# Antibody Fv variants against the addiction module toxin RelE

Target, RelE from the Patescibacteria group: MNHFDSLPEFEREFKRLSKRYHSLRQDFNDLEDVLRVLPTGSGKNFTIIYHSEKVKLVKVRLACKSLRGRSIRVIYAYHNDAAAFVYIEMYFKGDKTNENRERIKNYLKG

Starting Fv: VH: QVQLVQSGAEVKKPGASVKVSCKAFGYTFREKEIHWVRQAPGQGLEWVGWINPSNGETKYAQKFQGRVTMTRDTSISTAYMELSRLRSDDTAVYYCARFPDGDGDDDEDVWGQGTMVTVSS VL: DIQMTQSPSSVSASVGDRVTIACRASQDGLAALNWYQQRPGKAPQLLIYAANKLYSGVPSRFSGSGSGTDFTLTINSLQPEDFATYYCQQLFFYPITFGGGTKLEIK

Folding the sequences together gives this model.
Amino acid sequence: MNHFDSLPEFEREFKRLSKRYHSLRQDFNDLEDVLRVLPTGSGKNFTIIYHSEKVKLVKVRLACKSLRGRSIRVIYAYHNDAAAFVYIEMYFKGDKTNENRERIKNYLKG
Amino acid sequence: QVQLVQSGAEVKKPGASVKVSCKAFGYTFREKEIHWVRQAPGQGLEWVGWINPSNGETKYAQKFQGRVTMTRDTSISTAYMELSRLRSDDTAVYYCARFPDGDGDDDEDVWGQGTMVTVSS
Amino acid sequence: DIQMTQSPSSVSASVGDRVTIACRASQDGLAALNWYQQRPGKAPQLLIYAANKLYSGVPSRFSGSGSGTDFTLTINSLQPEDFATYYCQQLFFYPITFGGGTKLEIK
Repeated sequence: MNHFDSLPEFEREFKRLSKRYHSLRQDFNDLEDVLRVLPTGSGKNFTIIYHSEKVKLVKVRLACKSLRGRSIRVIYAYHNDAAAFVYIEMYFKGDKTNENRERIKNYLKG
Repeated sequence: QVQLVQSGAEVKKPGASVKVSCKAFGYTFREKEIHWVRQAPGQGLEWVGWINPSNGETKYAQKFQGRVTMTRDTSISTAYMELSRLRSDDTAVYYCARFPDGDGDDDEDVWGQGTMVTVSS
Repeated sequence: DIQMTQSPSSVSASVGDRVTIACRASQDGLAALNWYQQRPGKAPQLLIYAANKLYSGVPSRFSGSGSGTDFTLTINSLQPEDFATYYCQQLFFYPITFGGGTKLEIK
């Protein structure tokens, strides 16, 4: 069975964005259902942004019913040796253009 | 239809400053980072830095830190790069560009036409 | 900083030849690896993004492969318009870095 975890920063972002976009919790659950079958997804809505032997980082264009589109981004790590997911960041494209690369760098160190 | 259009060529003396503009067309300017890349005559490509148009955040390559300032004016969809204390080895074509970053349907490769900056006595 | 070492620095080839250009990263883990073509006096143009994905409008004779540290651009059946300089680029870790370029010349 796959294990799902989150960084504290992701949890704060998810909570904040869920107040603004009421569908977001269900939208996120739909993503997790996909990840249980396809850990790194497929197609244009999933982009591998980092790839080593033990870990892949994926950027997701998340479908959000409240936004009627894919303006929410989720960054997660998949640790293939542990079959474990770690959610790193969630953001709205209207608030920032790209992911926090310093957070990712720190994650990969630790 | 997506375009980046740069200001014209500049000739400068050592010690002067240059400010190059980059006007965006055909997309939502604040949604995509603008990168600046230079190419000295006969040389390869060198990243100068980037700006996040939504909030003005910048990051510069270390060799330009303290001499480069990147700004934007979202009301006219325009990014700027200013390089000060010019030296002869700053002579190059300066490009603005959007790089594909895996971010969906508007993830296009777009480069400005380039701005030749010549620094000579 | 991630250094991108590109080889060869130049290659002479004939129309119809197959050419392979290599790019090696100084650190493992890269997936956001792009390949550009630059003709004299022109801005670079994207050929391949994400190591192996063909950019829209680019002929299928171009292909990319590799992951981690070792990446390859392949041009099958060279055409006259393919004689240009080619650059690899990583765009994940700052500073963004390019390979030194490979000049492809007609024999």

The site spans three parts of RelE. A strand from Thr47 to His51 presents Ile49 and Tyr50, with basic Lys59, Arg61 and Arg73 on nearby strands. A polar loop runs from Lys93 to Glu99, and a helix supplies Arg101, Ile104, Lys105 and Leu108.

All structures and changes in binding described here are computed, not measured. Antibody residues are marked heavy or light and numbered sequentially along each chain; unmarked residues belong to RelE. Each step is compared with the parent sequence, the best design up to that point.

## Contacts with the helix and polar loop

Step 1 changes light phenylalanine 92 to tyrosine. This CDR-L3 residue lies against Ile49, Arg101 and Ile104, and its backbone hydrogen-bonds to Arg101. Predicted binding is about the same, so the parent stands. Tyrosine keeps these contacts and adds a hydrogen bond to Glu99, which may only repay the cost of displacing water.

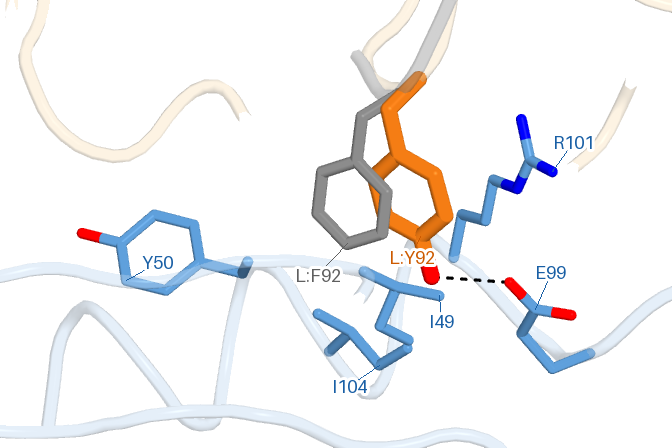
Light phenylalanine 92 (old side chain, gray) to tyrosine (new, orange), with target residues Ile49, Glu99, Arg101 and Ile104 (blue). Here and below, any dashes link polar atoms that lie close in one sampled model; the text follows the consensus of the predictions, so the two can differ.

Step 2 changes heavy glutamate 31 to threonine in CDR-H1, where the glutamate grazes Lys93 and Thr97. The variant ranks level with the parent and is set aside. Threonine only brushes Thr97, suggesting that the charge contributes little.

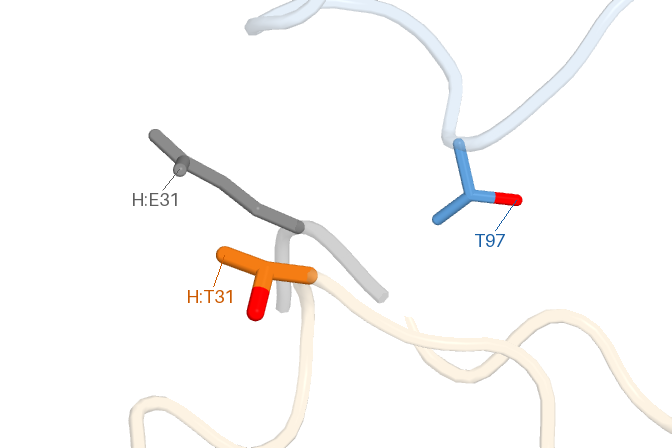
Heavy glutamate 31 to threonine, near Thr97.

Step 3 changes the same lightly engaged heavy glutamate 31 to isoleucine. Expected affinity hardly moves, and glutamate stays. Isoleucine also skims Lys93 and Thr97, so the position seems too peripheral for its chemistry to matter much.

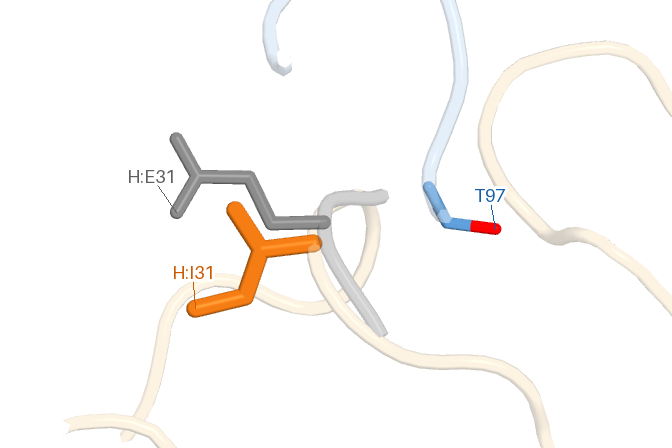
Heavy glutamate 31 to isoleucine, near Thr97.

Step 4 changes light alanine 32 to arginine and light phenylalanine 92 to leucine. The CDR-L1 alanine scarcely reaches Ile49, while the phenylalanine sits between Ile49 and the helix. The pair is predicted to strengthen binding and is carried forward. Arginine rests on Ile49 and forms a salt bridge with Glu99, despite nearby Lys59 and Arg101. Leucine contacts Ile49 and Tyr50 and keeps the backbone bond. Heavy Glu33 also gains a salt bridge to Arg101, and light Phe93 meets Lys105 and Leu108. The new charge pairs plausibly help, but neither change can be credited alone.

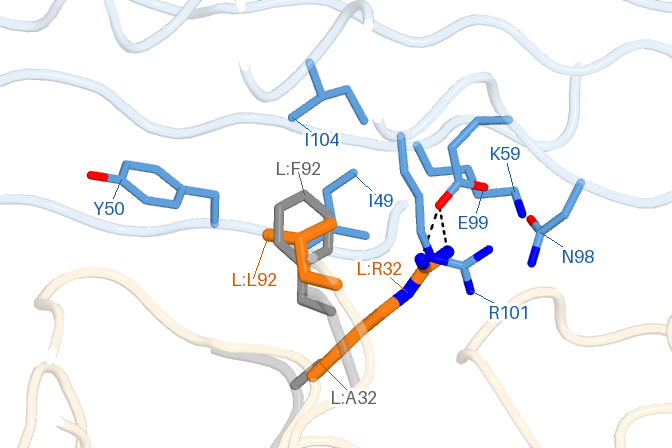
Light alanine 32 to arginine and light phenylalanine 92 to leucine, with Ile49, Tyr50, Glu99 and Arg101.

Step 5 changes heavy arginine 30 to threonine, replacing a CDR-H1 residue that hydrogen-bonds to the Gly94 backbone. The prediction is essentially unchanged, and arginine is retained. Threonine makes only glancing contact with Thr97, but gains elsewhere, including a salt bridge from heavy Asp101 to Arg101, may compensate.

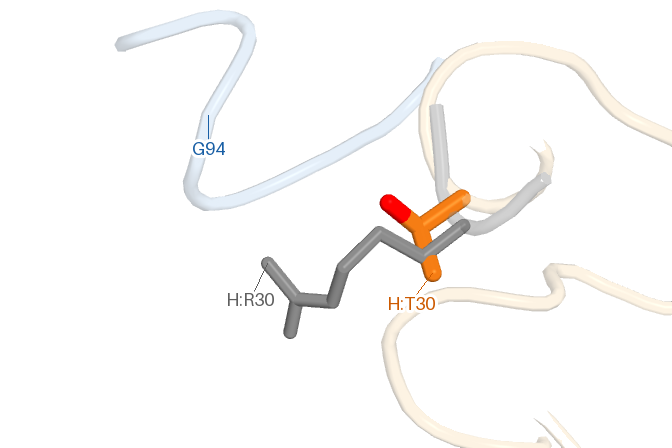
Heavy arginine 30 to threonine, near Gly94.

Step 6 changes heavy asparagine 52 to aspartate in CDR-H2, where the asparagine leans on Thr97. This variant ranks higher and becomes the parent sequence. Aspartate contacts Lys96 and hydrogen-bonds to both the side chain and backbone of Thr97. Bonds also appear from heavy Glu33 to Asn98 and from heavy Asn55 to the Asp95 backbone. A carboxylate, accepting hydrogen bonds through either oxygen, probably suits this loop better than an amide.

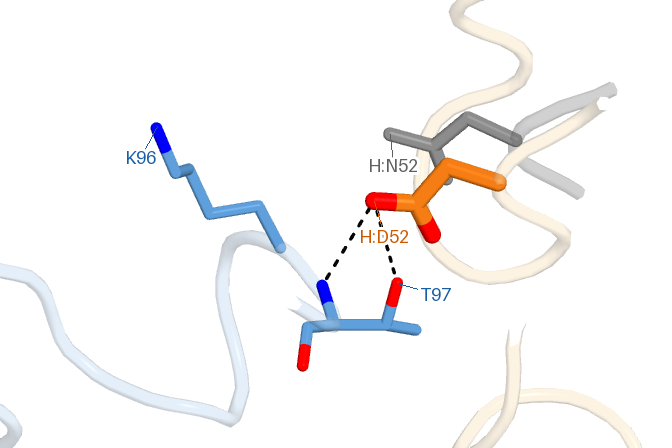
Heavy asparagine 52 to aspartate, with Lys96 and Thr97.

## The strand edge and surrounding charges

Step 7 changes heavy aspartate 52 to threonine and light glycine 29 to phenylalanine. The aspartate holds Thr97, and the CDR-L1 glycine pairs backbone to backbone with His51. The variant is a far poorer predicted binder and is dropped. It has no reliable modelled placement, so contacts cannot show which change is responsible.

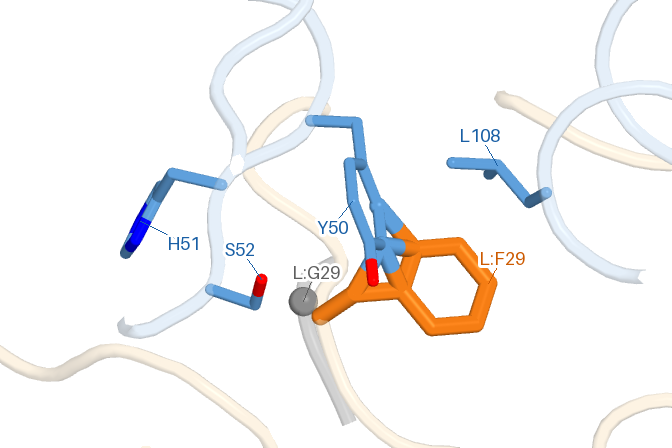
Light glycine 29 to phenylalanine, with Tyr50, His51, Ser52 and Leu108.

Step 8 changes heavy glutamate 33 to leucine. This CDR-H1 glutamate hydrogen-bonds to Asn98 and pairs with the charge of Arg101. The change is expected to reduce affinity and is not kept. Leucine still touches Asn98 but makes neither polar interaction, and light Tyr94 loses its bond to Arg101. Bulk alone appears insufficient here.

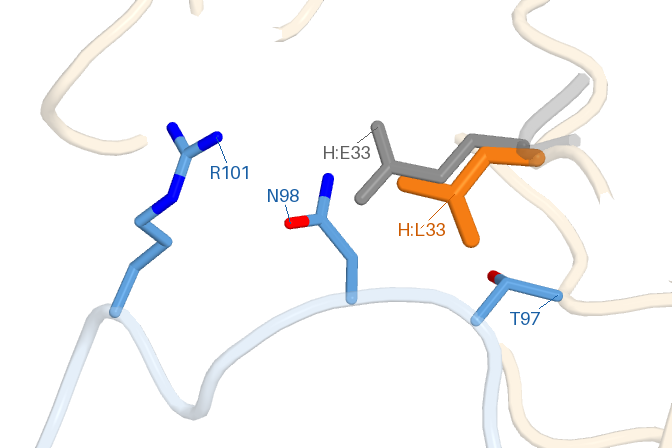
Heavy glutamate 33 to leucine, with Thr97, Asn98 and Arg101.

Step 9 changes light alanine 31 to tyrosine and light arginine 32 to leucine. The alanine touches Ile48 and Ile49; the arginine spans Ile49 and Glu99. The pair comes out behind in the prediction and is discarded. Tyrosine contacts Ile48 and leucine Ile49, but the Glu99 salt bridge disappears, as do the bonds from heavy Glu33 to Asn98 and Arg101. These polar losses are a likely cause, though the changes are not separated.

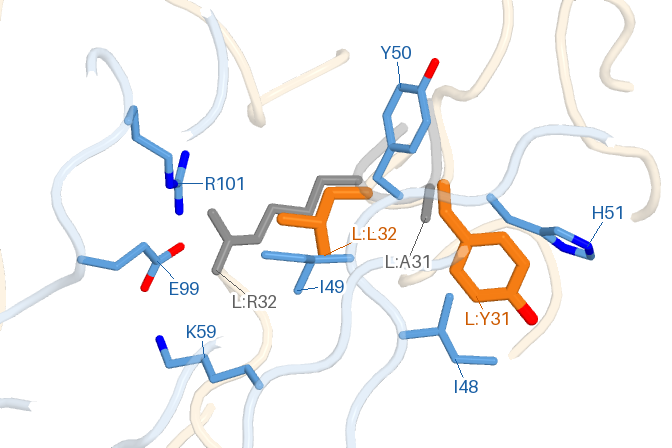
Light alanine 31 to tyrosine and light arginine 32 to leucine, with Ile48, Ile49 and Glu99.

Step 10 changes heavy aspartate 52 to tyrosine and heavy aspartate 103 to tryptophan. The former bonds to Thr97; the latter, in CDR-H3, forms salt bridges with Lys59, Arg73 and Lys93. Together they are predicted to weaken binding, and both aspartates stay. Tyrosine lies on Lys96 and Thr97 without hydrogen bonds, while tryptophan spreads over Asn45 to Thr47 and Lys59 to Arg61. Broader packing apparently fails to replace the carboxylates' interactions.

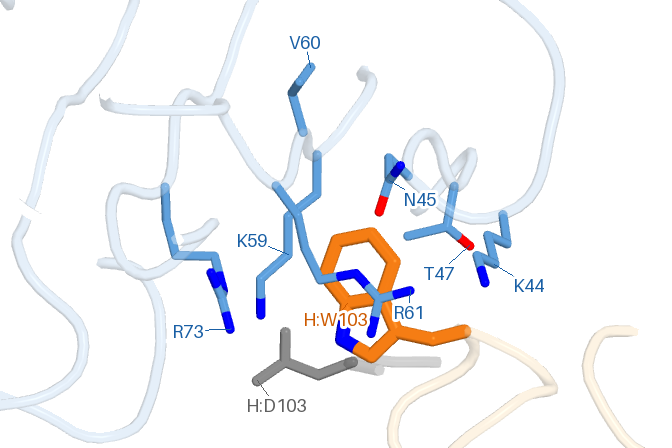
Heavy aspartate 103 to tryptophan, with the old binder laid onto the new pose near Thr47, Lys59, Arg61 and Arg73.

Step 11 changes light leucine 92 to arginine, at the contact with Ile49 and Tyr50. The variant ranks far lower and is set aside. Its position on RelE is uncertain, but a positive charge beside these residues and Arg101 would plausibly be unfavorable.

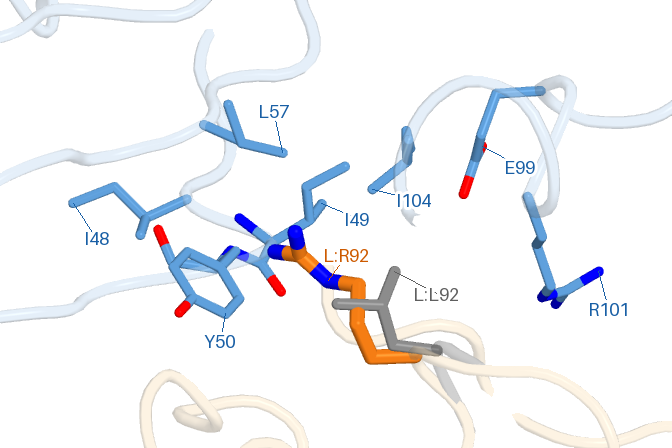
Light leucine 92 to arginine, laid onto the parent's pose near Ile49, Tyr50 and Arg101.

Step 12 changes heavy arginine 30 to threonine and light arginine 32 to tyrosine, replacing the partners of Gly94 and Glu99, respectively. The result is a poorer predicted binder, and the parent stands. Threonine grazes Thr97, while tyrosine contacts Thr47 instead of Ile49 and Glu99. Since the threonine made little difference in step 5, the light-chain change is the likelier cause.

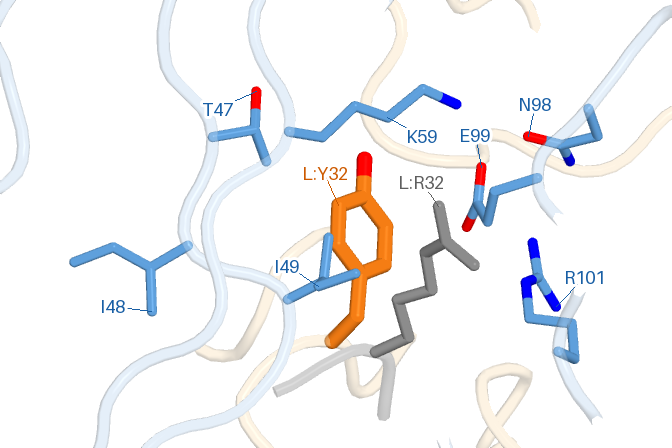
Light arginine 32 to tyrosine, with Thr47, Ile49 and Glu99.

Step 13 changes light glycine 29 to asparagine and light leucine 92 to glutamine. Both old residues engage the strand, glycine at His51 and leucine at Ile49 and Tyr50. Expected affinity falls sharply, and neither change is kept. No dependable complex emerges to explain this, although a polar glutamine may suit the leucine's hydrophobic surroundings poorly.

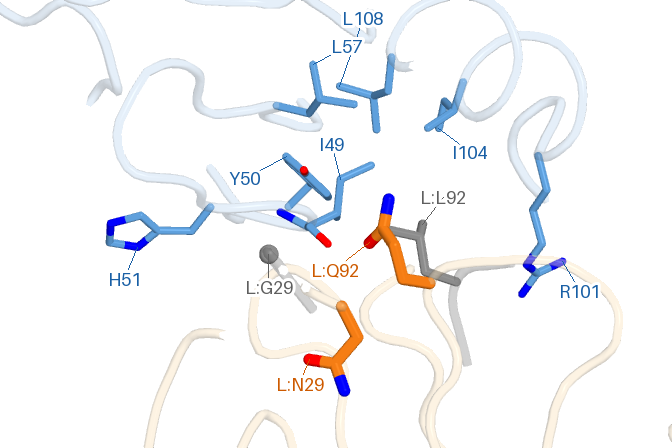
Light glycine 29 to asparagine and light leucine 92 to glutamine, laid onto the parent's pose near Ile49, Tyr50 and His51.

## CDR-H3 and CDR-L1

Step 14 changes heavy glycine 104 to tyrosine, at a position just within reach of Arg61. The two designs rank about equally, so glycine remains. The ring likewise only brushes Arg61, suggesting that there is room here but little to engage.

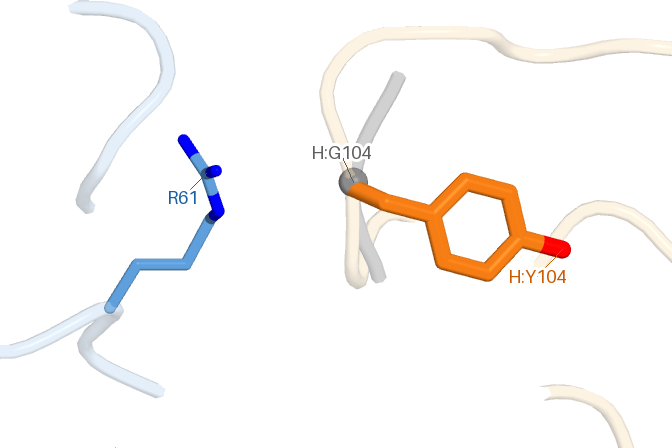
Heavy glycine 104 to tyrosine, near Arg61.

Step 15 changes heavy aspartate 101 to methionine, replacing a hydrogen-bond partner of Asn98. The variant comes out ahead in the prediction and becomes the parent sequence. Methionine hardly contacts Asn98 or Arg101, so its own contacts do not explain the gain. Nearby, heavy Asp105 gains a salt bridge to Lys59, while heavy Asp103 loses those to Arg73 and Lys93 and meets Thr47. Removing a charge may let this very acidic loop settle more favorably.

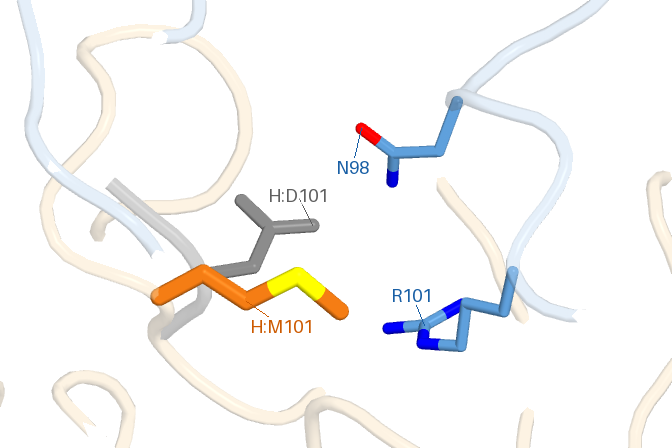
Heavy aspartate 101 to methionine, with Asn98 and Arg101.

Step 16 changes light arginine 32 to tyrosine, this time alone, at the contact with Ile49 and Glu99. It is predicted to weaken binding greatly, and arginine stays. Tyrosine again turns to Thr47, and heavy Glu33 loses its salt bridge to Arg101. Arginine probably fits because its long stem covers Ile49 while its charged tip reaches Glu99.

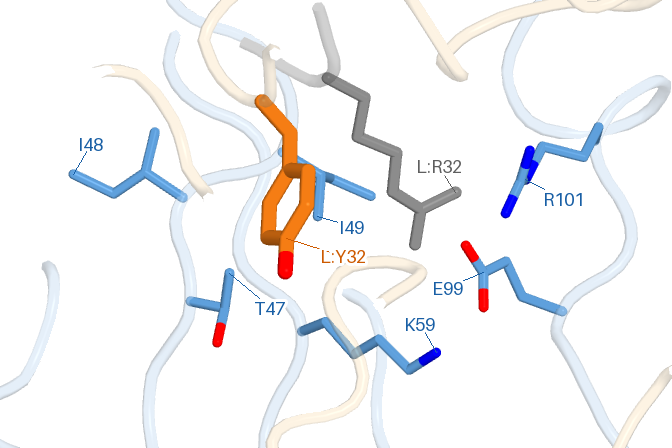
Light arginine 32 to tyrosine, with Thr47, Ile49, Glu99 and Arg101.

Step 17 changes light glycine 29 to phenylalanine and light alanine 31 to valine. The glycine bonds to the His51 backbone, and the alanine touches Ile49. This variant ranks lower and is dropped. Phenylalanine lies along Tyr50, His51 and Ser52, and valine against Ile49 and Tyr50, but the backbone bond is gone and light Leu92 leaves Ile49. The added bulk may disturb the close fit along the strand.

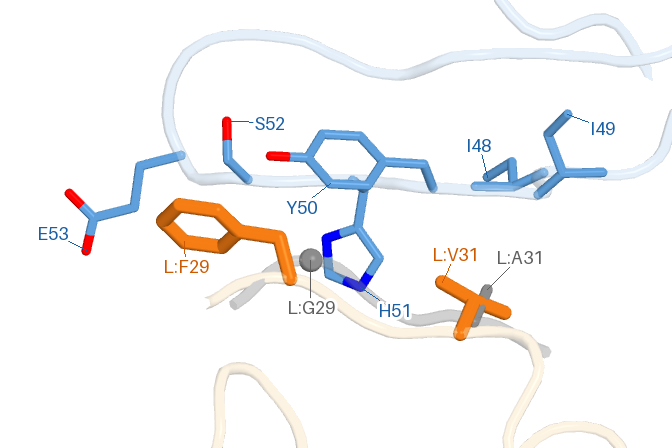
Light glycine 29 to phenylalanine and light alanine 31 to valine, along Ile48 to Glu53.

Step 18 changes heavy methionine 101 to glutamine, where the methionine sits loosely by Asn98 and Arg101. Predicted binding is much the same, and methionine is retained. Glutamine hydrogen-bonds to both residues, while light Leu92 loses its backbone bond to Arg101. The tie suggests that shedding the negative charge matters more here than any particular contact.

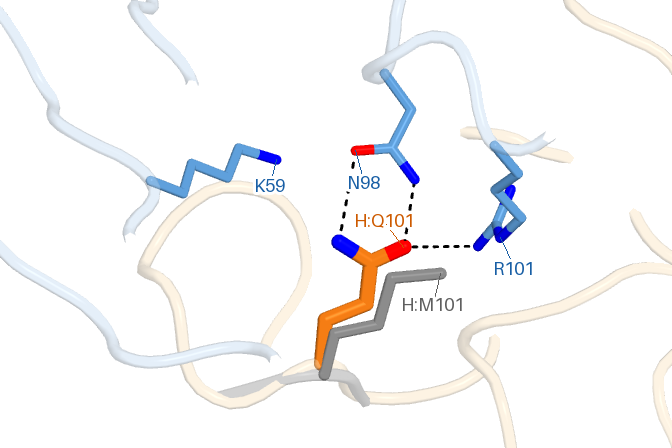
Heavy methionine 101 to glutamine, with Lys59, Asn98 and Arg101.

## The whole interface

The best design is that of step 15: VH: QVQLVQSGAEVKKPGASVKVSCKAFGYTFREKEIHWVRQAPGQGLEWVGWIDPSNGETKYAQKFQGRVTMTRDTSISTAYMELSRLRSDDTAVYYCARFPMGDGDDDEDVWGQGTMVTVSS VL: DIQMTQSPSSVSASVGDRVTIACRASQDGLARLNWYQQRPGKAPQLLIYAANKLYSGVPSRFSGSGSGTDFTLTINSLQPEDFATYYCQQLLFYPITFGGGTKLEIK

It differs from the start by light Arg32, light Leu92, heavy Asp52 and heavy Met101. It is a far better predicted binder, and its interface is modelled with confidence.

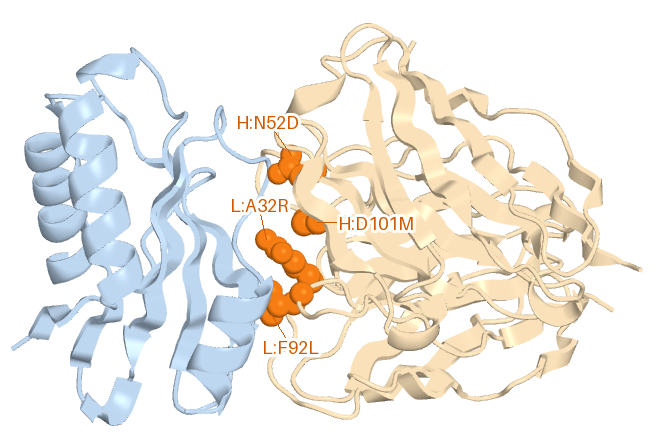
The final complex, with RelE pale blue, the Fv pale orange and side chains that differ from the start as orange spheres.

Along RelE's polar loop, the predictions favor carboxylates: heavy Asp52 for Thr97, and heavy Glu33 for Asn98 and nearby Arg101. Heavy Asp103 and heavy Asp105 face the basic patch around Lys59, although neither is tested alone, while heavy position 101 does better uncharged. On the strand, the predictions favor light Arg32 spanning Ile49 and Glu99, and a hydrophobic or aromatic residue at light position 92. Paired changes also suggest keeping light positions 29 and 31 small, preserving the backbone bond to His51.

Heavy positions 30, 31 and 104 tolerate the substitutions tried. The predictions argue against placing a positive charge at light position 92, crowding the strand edge, or trading well-paired charges for hydrophobic bulk.